Client: The target is a protein-tyrosine-phosphatase from Actinomycetota, possibly just one domain of it: MPISVLFVCMGNHCRSPAAQAVAQHEAAKQGFHHVVFDSAGTTGHHRGDHPHPLAAAEGARRGYRVNHIGRLIHPDDFARFDLIVAMDSYNIDDLRRLGGSIDQRGGFYRTVEPEQLQLLRRWDPYGMPGDEEIADPWGKGPAAYREMFDVIERCIPPMVEHLAWLMSETV

The starting binder is a nanobody, numbered sequentially along its chain: QLQLVESGGGLVQAGGSMRLSCAASGSILVSKMGWHRQAPGKQRELVAAIFASYAYYDDSVKGRFTISRDNTKNTVYLQMNSLKVEDTAVYYCAREDILEDPGYYWGQGTQVTVSS

Computed backbone of the complex, before any changes:
Amino acid sequence: MPISVLFVCMGNHCRSPAAQAVAQHEAAKQGFHHVVFDSAGTTGHHRGDHPHPLAAAEGARRGYRVNHIGRLIHPDDFARFDLIVAMDSYNIDDLRRLGGSIDQRGGFYRTVEPEQLQLLRRWDPYGMPGDEEIADPWGKGPAAYREMFDVIERCIPPMVEHLAWLMSETV
Amino acid sequence: QLQLVESGGGLVQAGGSMRLSCAASGSILVSKMGWHRQAPGKQRELVAAIFASYAYYDDSVKGRFTISRDNTKNTVYLQMNSLKVEDTAVYYCAREDILEDPGYYWGQGTQVTVSS
């Protein structure tokens, strides 16, 4: 019974596809196989698009295959994924609003559980409350994409190790 | 409630060494632990942090300071070597829990004074 993790940013074009690629690579490297990763956007602006060329290029330079095709988050994602990992506070706010409005068929509103929804940078050892966001690199050139990957690479290995520990306790 | 208790601070001559300890009242196994410092008139800054097997250091202390942890004692250490007068500060232990009972916690701090 694998733990399922969804990475989310606004467009599913830069940050969340990069995080997904790094996480898939890192989990394989650590031998942690009881996990599945996906990513999505809070908007549909890049639905059907390949990742941003600069994200793909920097990922490739580091040995990652950043190839997820952009998609909009779906109402079922809040039920399908054990953990939803956002890049910034705007993503968190959007996810809370979307999660709260999704279950209208039964007349119920469901809130996203606090432990289900987290910022990726909470796993950054250098992160602090108030400084746990990953900046959107869009429109800022190759240096911003290098910085994005540097932060993601600090976050993902501790996150994968944490998840592996949790799965060993529940199995 | 979760407590963090720093110890090991004091007065030391420049070039000397000192080891700080931070004892937690509960398990630190899956916690992000760190050391921050605040010099008089300055903002609190991260010095070193450890989560799982991964440690990070501020550039000003790389090669001189080492963070480590003992999960059986729920204790985090900061070994400080080649101390400089500018390392003088109150050193605070910090803990962040991310998934189970999320929160962020500070110790009361321990003074480190480096004399020339």

Where is the site?

Consultant: It spans the target's helical R122 and W123, a loop including P125, Y126 and E132, and a helical surface bearing P158, E161, H162 and W165. All structures and outcomes here are computed predictions, plausible but unconfirmed by measurement. Each candidate is compared with the baseline, the best design so far.

Client: What does L99V+Y57F+Y104P do?

Consultant: It is expected to be a much weaker binder. Originally, binder L99 rests against target W123 and H162, Y57 makes a backbone hydrogen bond to target Y126, and Y104 touches target P129. The candidate has no reliable pose, so the cause is unclear.

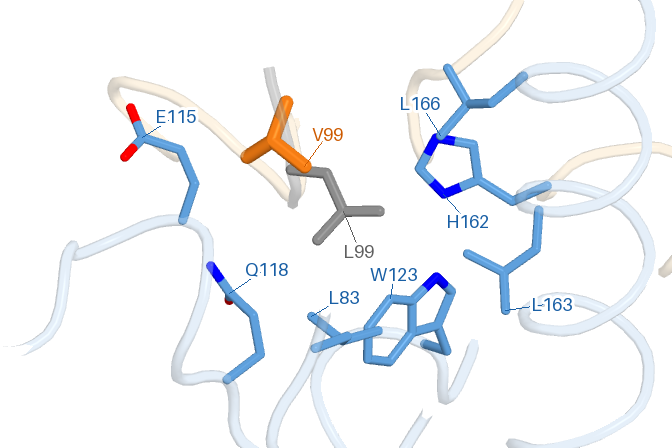
L99V near target W123 and H162, with the old side chain gray, the new one orange and target residues blue. Here and below, any dashes link polar atoms that lie close in one sampled model; the text counts only contacts that most of the models share.

Client: And K32W+F51Y?

Consultant: That is expected to hurt badly. Binder K32 hydrogen-bonds to the target backbone at R122 and D124 and forms a salt bridge with target E132, while F51 meets target W123, P158 and H162. Tryptophan cannot reproduce lysine's charged network, a likely cost, though the new pose is uncertain.

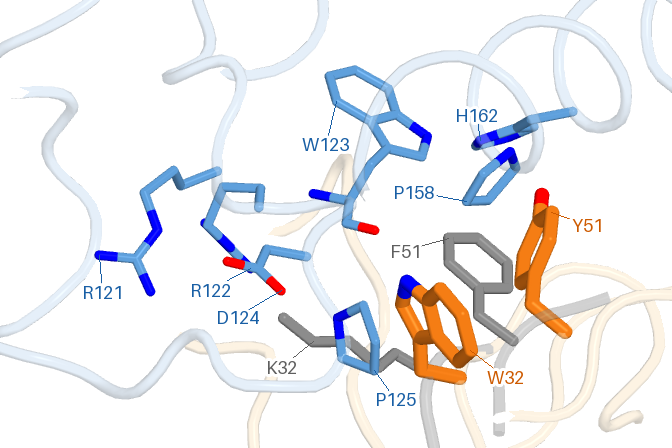
K32W+F51Y among target R122, W123, D124 and P158.

Client: What about Y56V alone?

Consultant: It is expected to be a stronger binder and becomes the baseline. In CDR2, valine keeps tyrosine's packing against target P125 and Y126 but gives up target R154. A compact hydrophobic group apparently suits this loop.

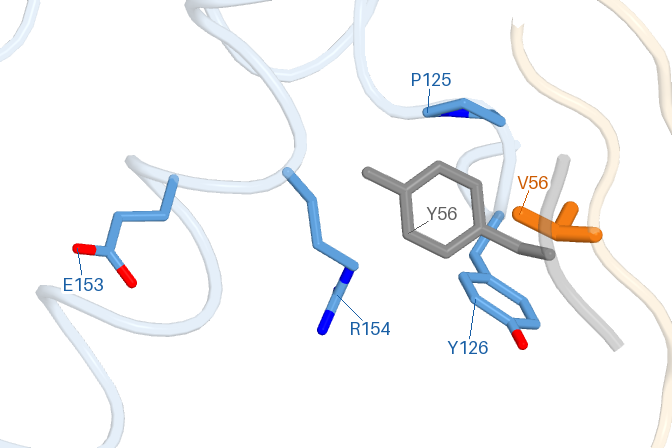
Y56V beside target P125, Y126 and R154.

Client: How does A49F+S53W fare?

Consultant: A much weaker binder is expected. Binder A49 grazes target P125, and S53 hydrogen-bonds to target E161. The substitutions remove a hydroxyl and may crowd CDR2, but no dependable pose confirms this.

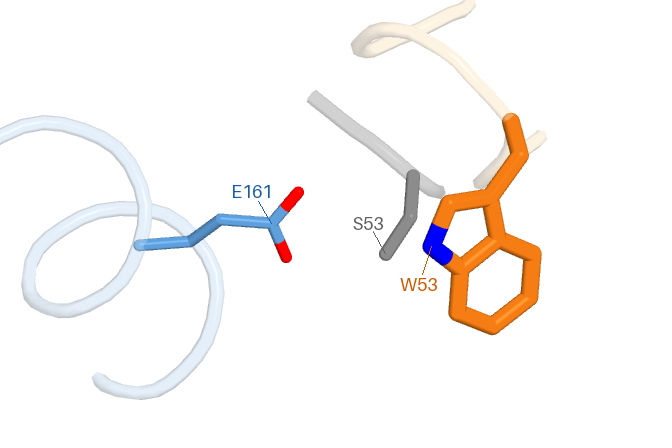
S53W, laid onto the earlier pose, beside target E161.

Client: And F51L+Y104M?

Consultant: Little change is expected, so the baseline stays. Leucine retains target W123 and P158 but loses H162. In CDR3, methionine gives up tyrosine's hydrogen bonds to target R122 and E132, lying against target M128 and P129. Gains elsewhere, including a backbone bond from binder D97 to target R122, may compensate.

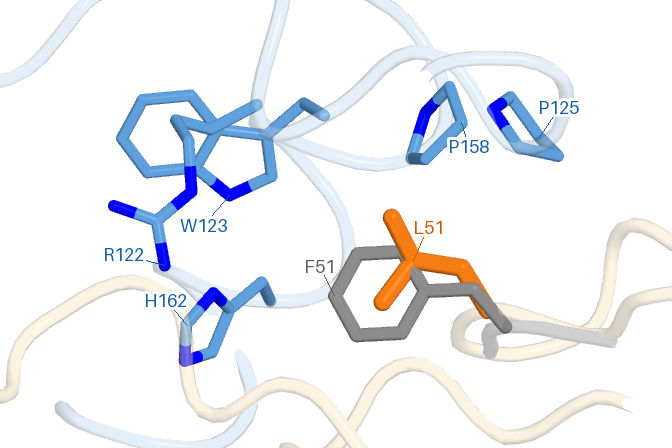
F51L near target W123, P158 and H162.

Client: What happens with Y54W+E96N?

Consultant: The pair is expected to hurt. Tryptophan covers the same target prolines as tyrosine, P157 and P158. Asparagine replaces a salt bridge to target R122 with a hydrogen bond, and binder K32 loses its bridge to target E132. Neither substitution can be blamed individually.

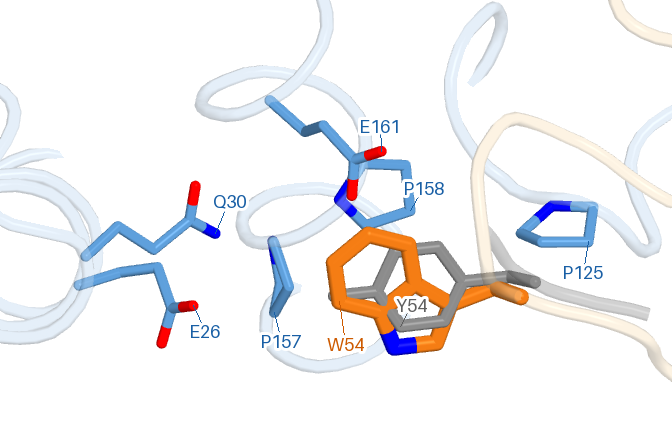
Y54W beside target P157 and P158.

Client: What about L29I+F51V?

Consultant: This is expected to help, and both carry forward. In CDR1, isoleucine keeps target W165 and adds E169. Valine trades target H162 for P125 while retaining W123 and P158. These branched side chains may fit better, though their contributions cannot be separated.

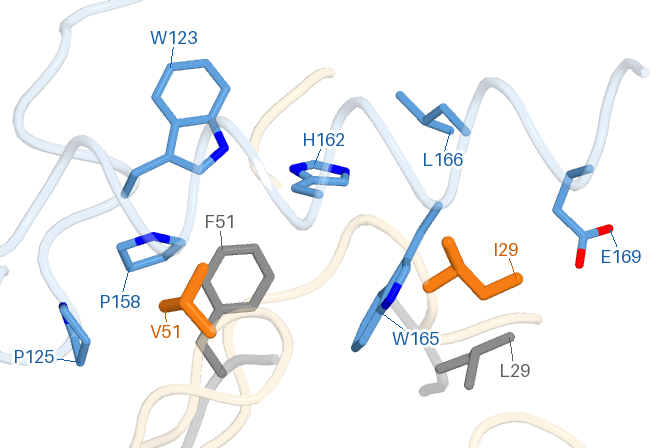
L29I+F51V with target P125, P158, W165 and E169.

Client: And K32F+I98T+Y104L?

Consultant: Expect a far weaker binder. Phenylalanine cannot supply lysine's salt bridge or hydrogen bonds, which now extend to target G127. In the baseline, binder I98 also nestles against target R122 and W123, and Y104 against target M128 and P129. The candidate cannot be placed reliably, so losing lysine is only a suspected cause.

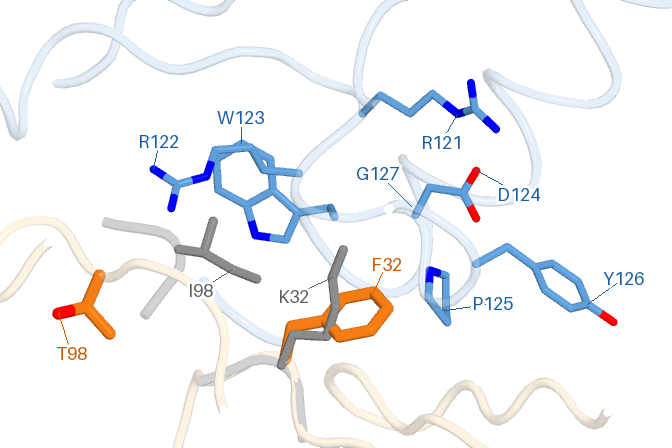
K32F+I98T, overlaid on the earlier pose, near target R122, W123 and D124.

Client: How about V51F+V56L+Y57S?

Consultant: Together they are expected to hurt greatly. Phenylalanine loses valine's contact with target P125, leucine keeps target P125 and Y126, and serine preserves the backbone bond to target Y126. Binder I98 loses its backbone bond to target R122, but these modest changes hardly explain so large a drop.

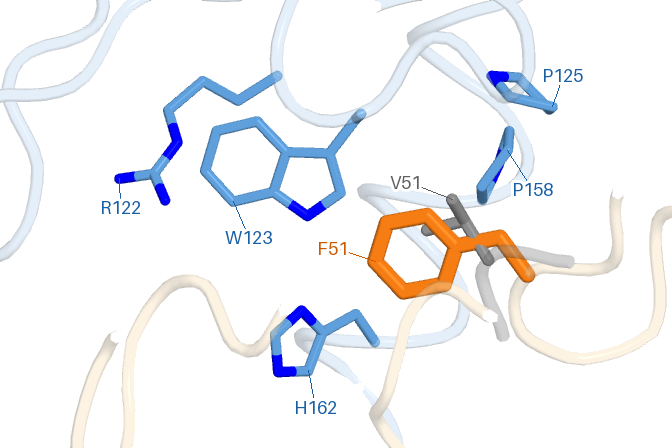
V51F near target W123, P125 and P158.

Client: What does I29F+Y54G do?

Consultant: It is expected to bind much more weakly. Binder I29 lies against target W165 and E169, while Y54 hydrogen-bonds to target Q30 and touches target P157, P158 and E161. Phenylalanine's bulk or glycine's flexibility could disrupt this, but no trustworthy pose emerges.

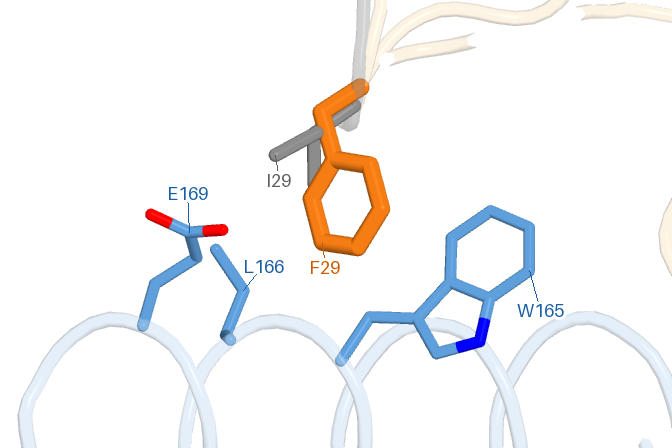
I29F, placed on the earlier pose, beside target W165, L166 and E169.

Client: And V51T+A52M?

Consultant: Predicted binding is about the same, so neither is kept. Threonine holds target P125 and P158 but loses W123. Methionine adds target H162 to alanine's contacts with E161 and W165. Gain and loss may cancel.

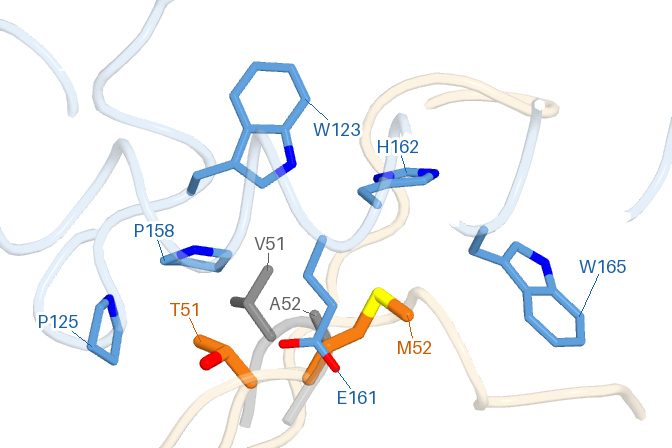
V51T+A52M among target W123, P158, E161 and H162.

Client: What about E96G?

Consultant: It is expected neither to help nor to hurt, and the baseline stands. Glycine makes no lasting contact, forfeiting the salt bridge to target R122. It also removes a negative charge near target E132, so relieved repulsion may offset lost attraction.

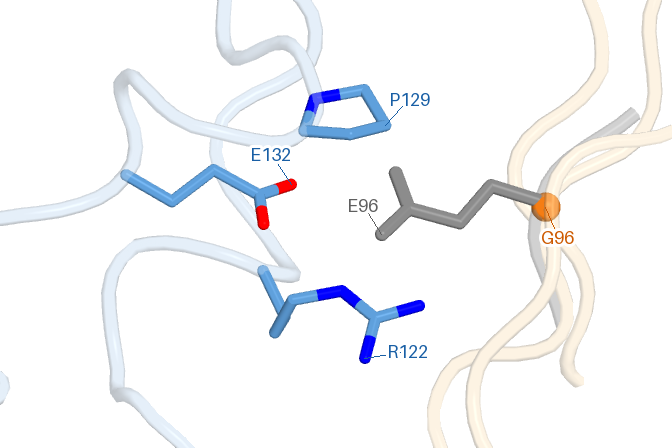
E96G near target R122, P129 and E132.

Client: How does A52Y+Y57M+I98H fare?

Consultant: This candidate is expected to be a much weaker binder. Tyrosine gains a hydrogen bond to target H162, and methionine keeps the backbone bond to target Y126. Histidine, however, only brushes target R122, losing isoleucine's packing and its backbone bonds to target Q118 and R122. Binder E96 also loses its salt bridge, suggesting that CDR3 loosens.

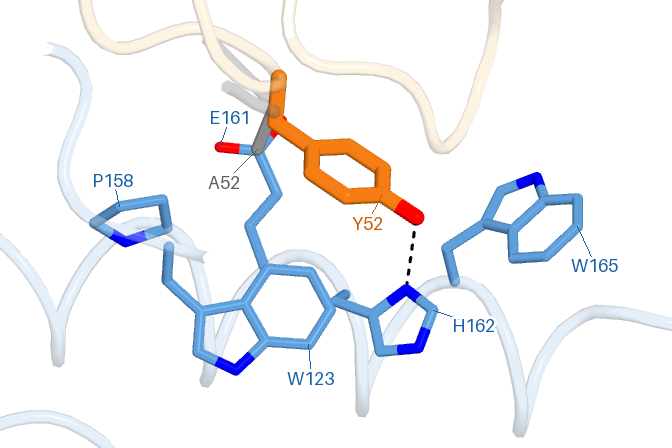
A52Y beside target E161, H162 and W165.

Client: And A52M+Y54S+D97E?

Consultant: A stronger binder is expected, making this the baseline. Methionine spans target P158, E161 and H162, where alanine meets E161 and W165. Serine keeps only target P158 from tyrosine's contacts, and glutamate preserves the backbone bond to target R122. Methionine's flexible reach may contribute, but it brings no net gain alongside V51T, so credit belongs to the combination.

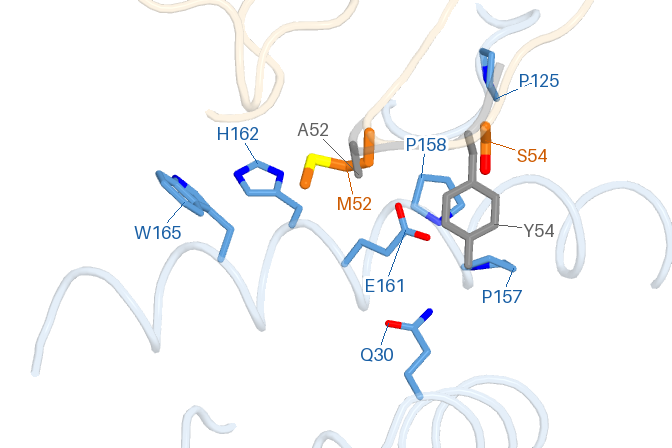
A52M+Y54S near target P158, E161 and H162.

Client: What happens with E97Q+Y104D?

Consultant: That is expected to hurt severely. Glutamine loses the backbone bond to target R122, and aspartate loses tyrosine's packing against target M128 and P129. The binder shifts, breaking the salt bridges from its K32 and E96. A short, charged side chain probably suits that nonpolar patch poorly.

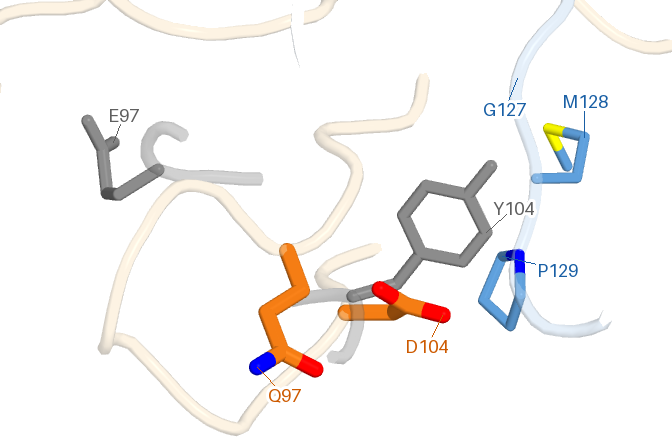
E97Q+Y104D with target G127, M128 and P129.

Client: What about M52K+V56L?

Consultant: It is expected to be a far weaker binder. Lysine puts a charge where methionine lies along target P158, E161 and H162, and leucine enlarges the group facing target P125 and Y126. Either could interfere, but the new contacts cannot be modelled with confidence.

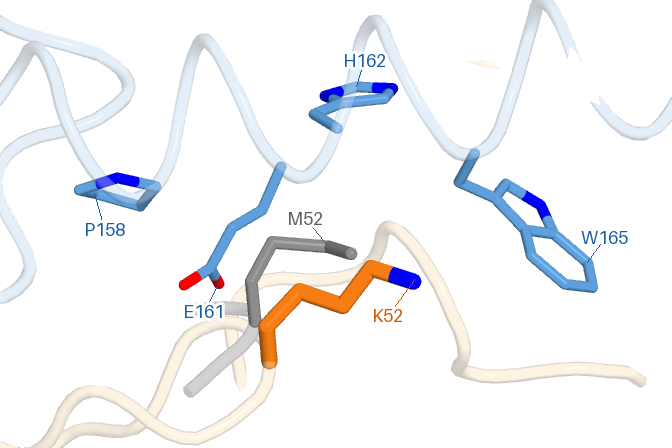
M52K, superimposed on the earlier pose, near target P158, E161 and H162.

Client: Which design is best overall?

Consultant: The one carrying L29I+F51V+A52M+Y54S+Y56V+D97E. Its interface is confidently modelled, and it is expected to be a much stronger binder than the start: QLQLVESGGGLVQAGGSMRLSCAASGSIIVSKMGWHRQAPGKQRELVAAIVMSSAVYDDSVKGRFTISRDNTKNTVYLQMNSLKVEDTAVYYCAREEILEDPGYYWGQGTQVTVSS

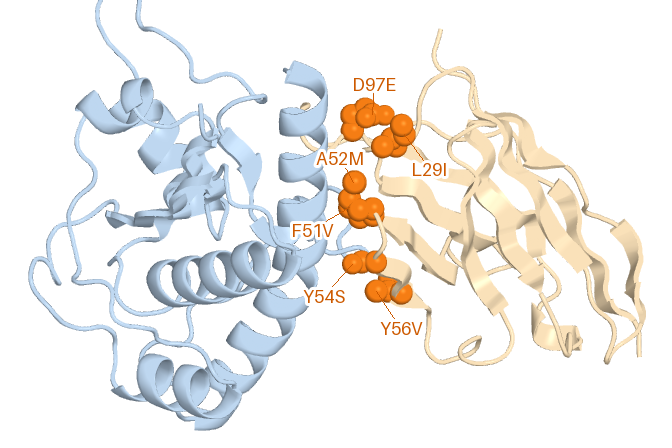
The final complex, with the target pale blue, the binder pale orange and side chains that differ from the start as orange spheres.

Client: So what does this target want from a binder?

Consultant: The predictions favor a polar anchor surrounded by hydrophobic packing. Binder K32 engages the target's backbone and E132. Aliphatic I98 and L99 cover target W123, I29 and V30 meet target W165, and Y104 lies over target M128 and P129.

In CDR2, they favor compact side chains at 51 and 56 against target P125, methionine at 52 together with serine at 54, and S53 bonding to target E161. Only Y56V shows its benefit in isolation. Binder positions 57 and 97 bond through their backbones, while the E96 salt bridge appears dispensable.

They disfavor aromatics at binder position 32, large rings at 49 and 53, leucine at 56, polar replacements at 98, lysine at 52, and aspartate or proline at 104. Each of those warnings comes from combined substitutions, so none is established alone.